Mutations in a minibinder against a HicB-like antitoxin

The target was the HicB-like antitoxin of toxin-antitoxin system domain-containing protein from the Terrabacteria group.

Target sequence: MLYRYKVILEWDEEGKGYVVSVPALPGCFTQGNIVEEALERAKEAIAGHLEALAQEGLPLPTKDVEIAEVQVEIAS

Starting binder sequence: SMALINRIQAQILFYFQVIGNPELARERAIEVVEEYLKEGKISEKEYEALKEVVDDLYELAKKAEKEGIEPQDERFIKEALRILEKVYEILQ

All structures and changes in binding came from calculation, not experiment.

Step 1 was the binder mutation Y15N, which reduced predicted binding. On helix 1, Y15 had rested against target E56 and hydrogen bonded to it. Asparagine made no lasting contact with the target, probably because it was too short to span the gap. The starting design remained the parent sequence.

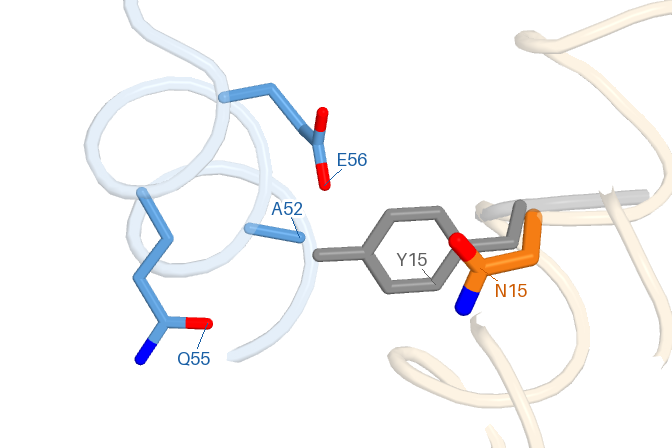
Y15N beside target A52, Q55 and E56, with the old side chain in gray, the new one in orange and target residues in blue. In every panel, a dashed line is a polar contact in that particular model; some don't hold up in repeat predictions, and the text doesn't count them.

Step 2, N6H on helix 1, left predicted binding essentially unchanged. Like asparagine, histidine lay against target R41 and E44, and it added a hydrogen bond to R41. Nearby, binder A10 reached target G48, while binder Q9 lost its hydrogen bond to target T30. These changes may have offset each other, and the mutation was not kept.

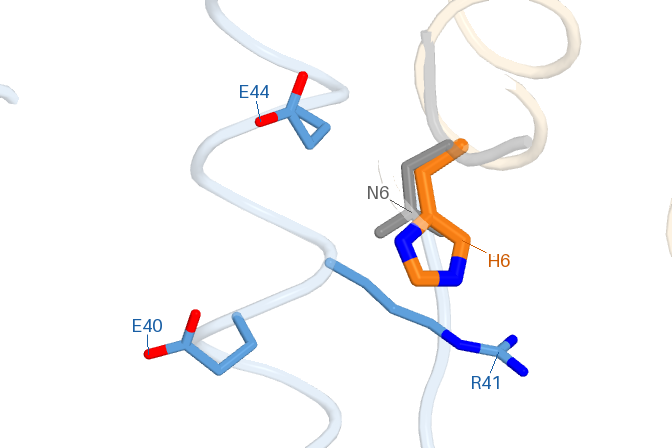
N6H with target E40, R41 and E44.

Step 3 combined R7W and A10E on helix 1 and gave a poorer predicted binder. R7 had formed salt bridges with target E44 and E51. Tryptophan covered the same patch and hydrogen bonded to E44, but could not pair charges. A10 had sat against target A45, and glutamate extended to target C28 and H49, hydrogen bonding to the latter. Removing a positive charge and adding a negative one near an acidic surface plausibly outweighed the new contacts. Both mutations were dropped.

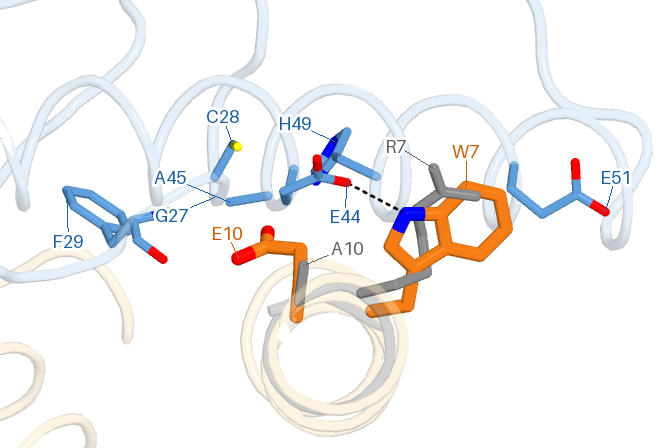
R7W and A10E among target C28, E44, A45, H49 and E51.

In step 4, A3S on helix 1 and K78A on helix 4 made no appreciable difference to predicted binding. Serine kept the contact with target E44 and added a hydrogen bond, while alanine gave up the lysine's salt bridge with target D12. Either that bridge mattered little or the serine compensated for it. The parent sequence stood.

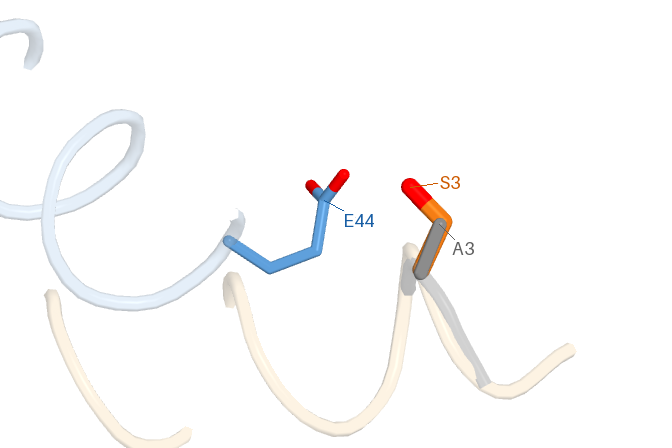
A3S next to target E44.

Step 5 paired A3I with L81V and was disfavored by the calculation. Isoleucine touched target E44 as alanine had. On helix 4, L81 had nestled against target V19, F29, T30 and Q31, with a backbone hydrogen bond to Q31. The shorter valine lost that bond and no longer reached the hydrophobic V19 and F29. This seemed the likelier cause, although the mutations were not separated. Neither was retained.

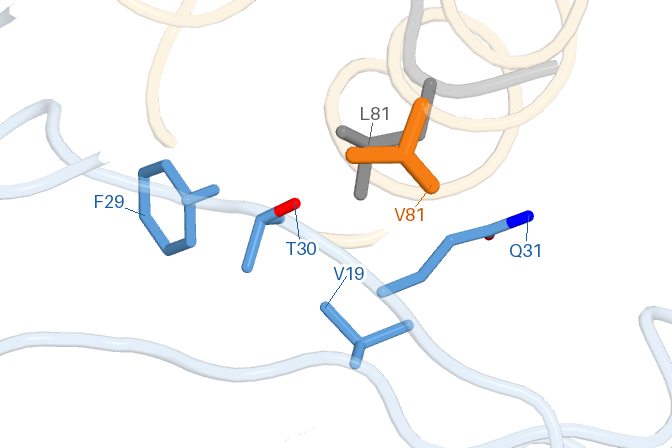
L81V against target V19, F29, T30 and Q31.

Step 6 introduced F14D on helix 1, and predicted binding was greatly reduced. The phenyl ring had lain against target H49, A52 and L53. With aspartate, the binder could not be placed reliably, so no new contacts could be read. A small, charged side chain was presumably a poor substitute on this largely nonpolar patch, where it would have to shed bound water. F14 stayed.

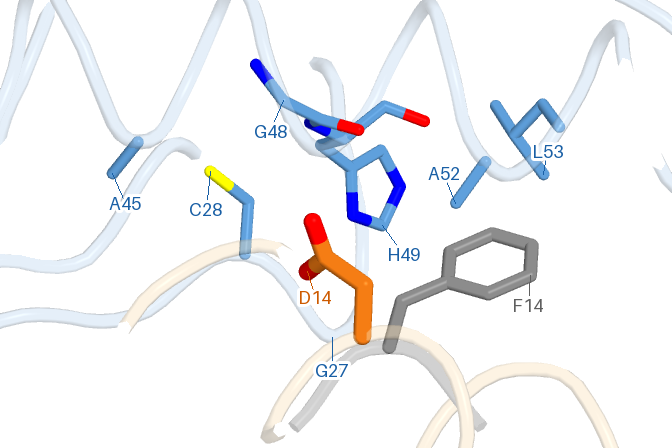
F14D with surrounding target residues, including H49, A52 and L53.

Step 7 made R7Q, Q11Y and F14W together on helix 1, a combination strongly disfavored by the calculation. In the parent, binder Q11 touched target G48 and hydrogen bonded to target E51, between the R7 salt bridges and the F14 patch. The variant had no dependable bound structure. Lost charge pairing and crowding by the larger rings were both possible causes, but no single mutation could be blamed. All were discarded.

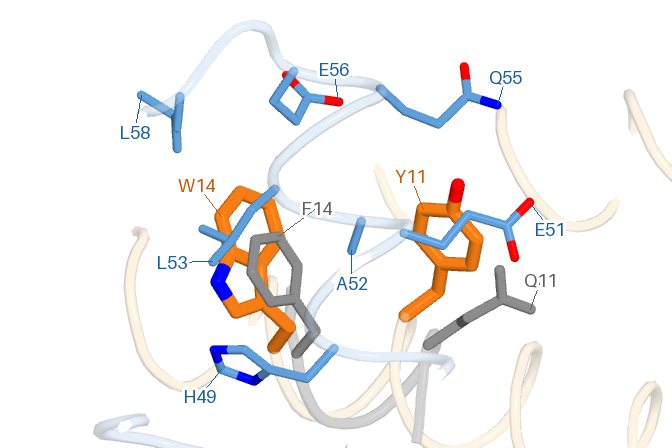
F14W and Q11Y near target H49, E51, A52, L53 and Q55.

Step 8, A3I with Y15I, produced a much poorer predicted binder whose position on the target was uncertain. Isoleucine could not supply the tyrosine's hydrogen bond to target E56. Together with step 1, this suggested that binder position 15 needed both reach and a polar tip, though A3I, beside target E44, may also have contributed. The parent sequence was kept.

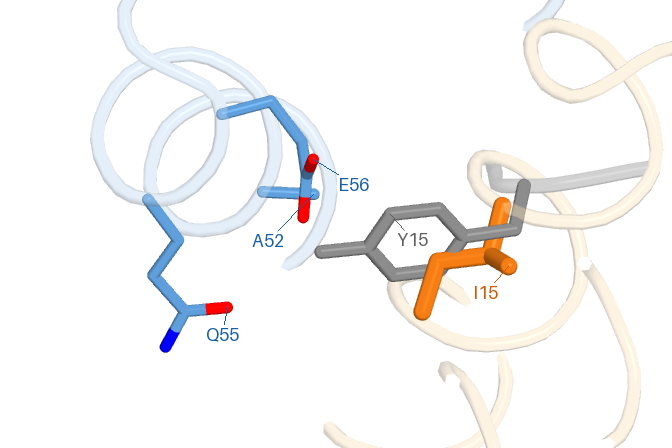
Y15I facing target A52, Q55 and E56.

Step 9 combined E35R on helix 2 with I77L on helix 4, and predicted binding improved. E35 had made no persistent target contact, and arginine only grazed target Q55. Leucine lay against target F29, as isoleucine had. The contacts did not explain the gain, and some were lost, including the salt bridge from binder R7 to target E51. Replacing an acid with a base may have strengthened long-range attraction to the negatively charged target. This variant became the parent sequence.

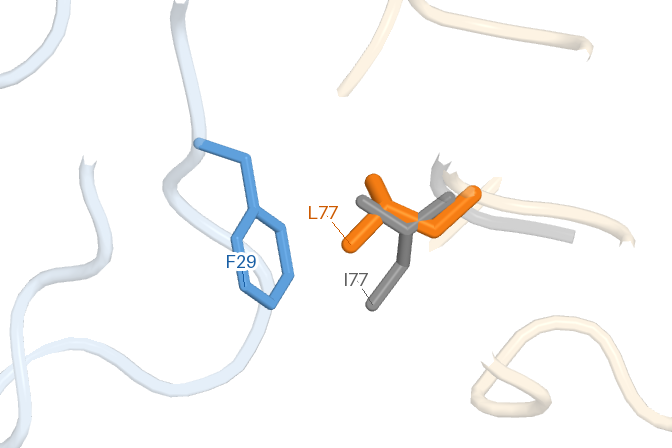
I77L beside target F29.

In step 10, R7Q, R28P and L81S sharply reduced predicted binding, leaving no trustworthy model of the complex. The mutations removed the charges that paired binder R7 with target E44 and binder R28 with target E56, as well as the leucine that fitted against target V19, T30 and Q31. Proline may also have distorted helix 2, since it lacks the backbone NH used in helical hydrogen bonds. The effects could not be separated, and the set was dropped.

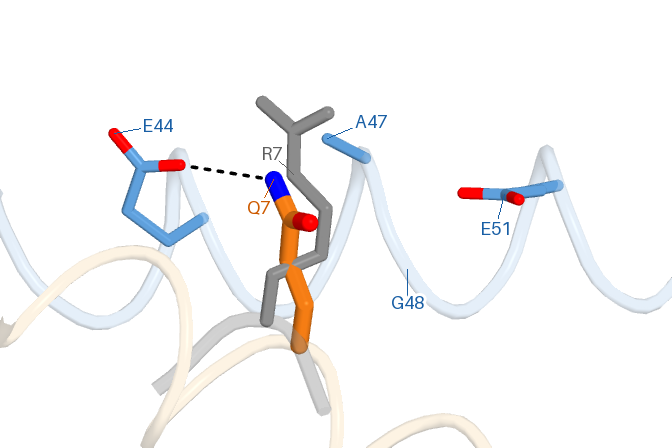
R7Q with target E44, A47, G48 and E51.

Step 11, L77I, restored the original residue and gave a better predicted binder. Both side chains touched target F29, so the contacts offered no explanation, though isoleucine's branching may have fitted better. The new parent sequence differed from the start only by E35R, which identified that mutation as the helpful part of step 9.

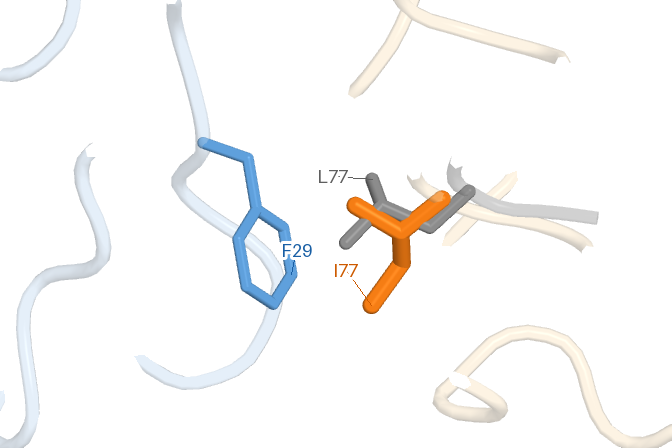
L77I beside target F29.

Step 12 brought in N6R, Q17T and I77M, and the calculation strongly disfavored them. Binder R6 still lay against target R41 and E44, but now put a positive charge close to that of R41. On helix 1, Q17 had touched target G27 and F29; threonine hydrogen bonded to the G27 backbone but lost F29. Methionine kept its own contact with F29 and reached target V19, while binder L81 lost V19 and its backbone bond to target Q31. Charge repulsion and disturbed packing were both plausible causes. None of the mutations was carried forward.

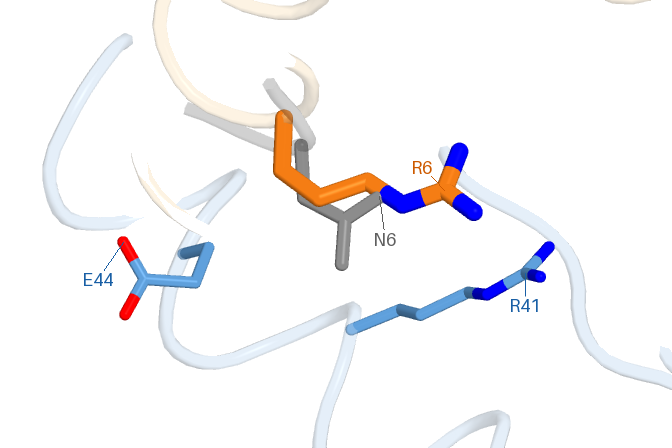
N6R near target R41 and E44.

In step 13, N6D, Y15R and L37K improved predicted binding. Aspartate turned the asparagine's contact with target R41 into a salt bridge and stayed against target E44. Where Y15 had hydrogen bonded to target E56, arginine formed a salt bridge, lay along target A52 and hydrogen bonded to target Q55. Binder Q11 also gained a bond to Q55. Position 37 on helix 2 had no stable target contact before or after. The new charge pairs were the likeliest source of the gain, although no mutation was tested alone. All three entered the parent sequence.

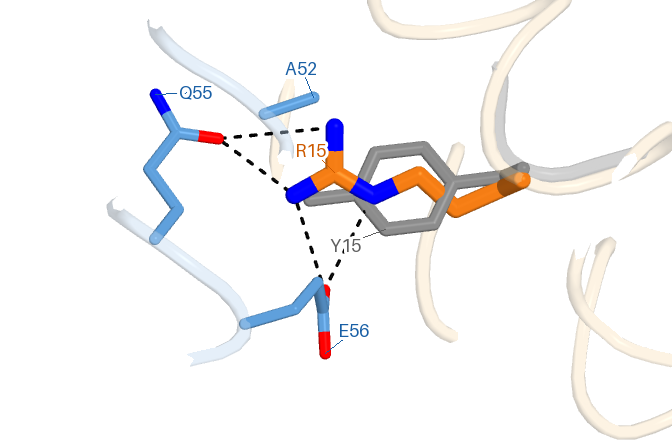
Y15R alongside target A52, Q55 and E56.

Step 14 made I30L on helix 2 and E52K and K63R on helix 3, with predicted binding about the same. None of these binder positions engaged the target with either residue. Since E52K was also an acid-to-base swap, the result suggested that any benefit of added positive charge depended on its location. The mutations were not adopted.

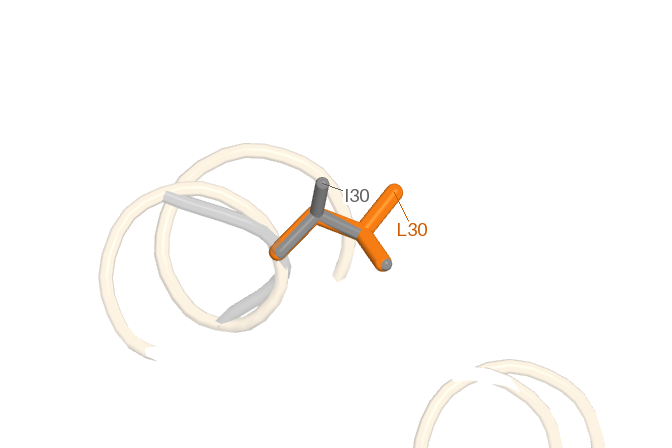
I30L in the binder, with no target residue near enough to be drawn.

Step 15 was R7S, which gave a far poorer predicted binder. Arginine had paired with target E44 and E51, whereas serine only brushed target E44 and G48. Binder Q11 also lost its bond to target Q55, and new contacts from binder D6 and Q9 to target R41 evidently did not compensate. This step isolated the importance of R7, most likely through its salt bridges, and the arginine was retained.

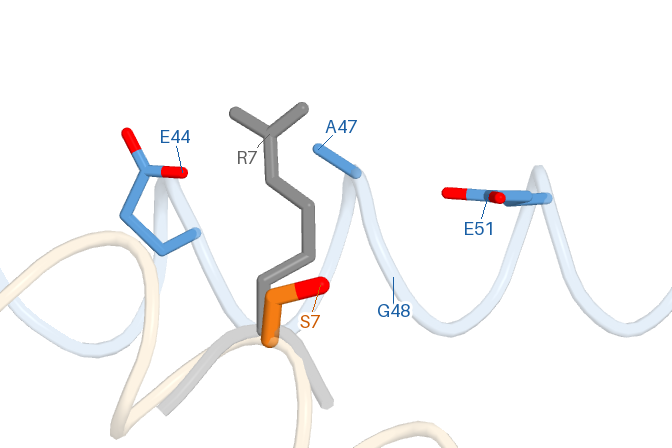
R7S opposite target E44, A47, G48 and E51.

With V32H on helix 2 and K78V, step 16 reduced predicted binding. Histidine, like the valine it replaced, scarcely reached target Q55. V78 still touched target D12 but could not form the salt bridge. Helix 1 contacts also shifted: binder Q11 traded its bond to target Q55 for one to the target G48 backbone, and binder R15 left target A52. Because losing the D12 bridge had been tolerated in step 4, it could not safely be given all the blame. Neither mutation was kept.

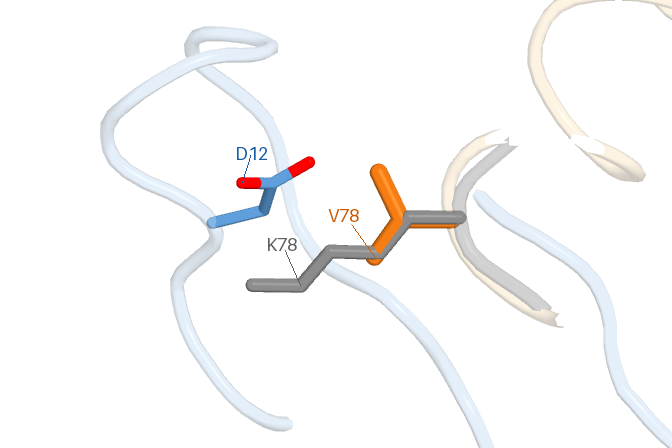
K78V next to target D12.

The best design was the parent sequence from step 13, carrying N6D, Y15R, E35R and L37K. It was a far better predicted binder than the start, and its interface was modelled with confidence.

Final binder sequence: SMALIDRIQAQILFRFQVIGNPELARERAIEVVERYKKEGKISEKEYEALKEVVDDLYELAKKAEKEGIEPQDERFIKEALRILEKVYEILQ

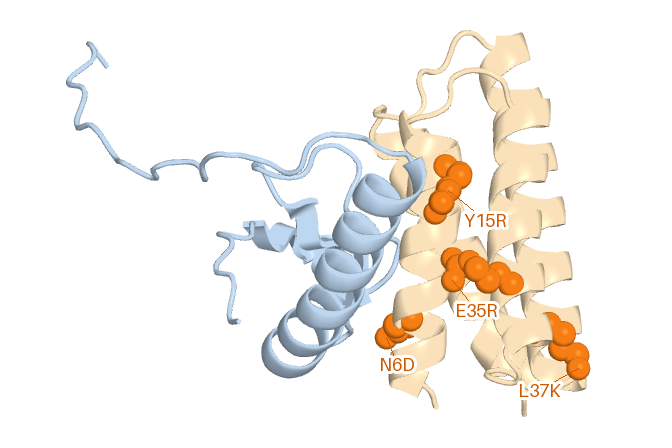
The final complex, with the target in pale blue, the binder in pale orange and the side chains changed from the start as orange spheres.

Overall, the predictions favored a binder that met this target with helices 1 and 4, combining hydrophobic packing with complementary charges. For packing, they favored binder F14 against target H49, A52 and L53, and isoleucine over leucine at binder position 77 against target F29, which binder L13 and Q17 also touched. The best design also kept L81 against target V19, F29, T30 and Q31, and a small A10 against target A45 and G48, though these were only ever mutated alongside other positions.

For charge, the predictions favored long, basic side chains facing the target's glutamates: binder R7 at E44 and E51, and binder R15 and R28 at E56. Acidic binder D6 and E85 met target R41, while binder Q11 hydrogen bonded to target E51 and Q55. Arginine at binder position 35 helped from the periphery, whereas the value of binder K78 pairing with target D12 remained uncertain. The calculations disfavored serine at binder position 7, aspartate at 14 and a short side chain at 15. With less certainty, they also argued against a positive charge at 6, an acid at 10, proline at 28 and smaller residues at 81.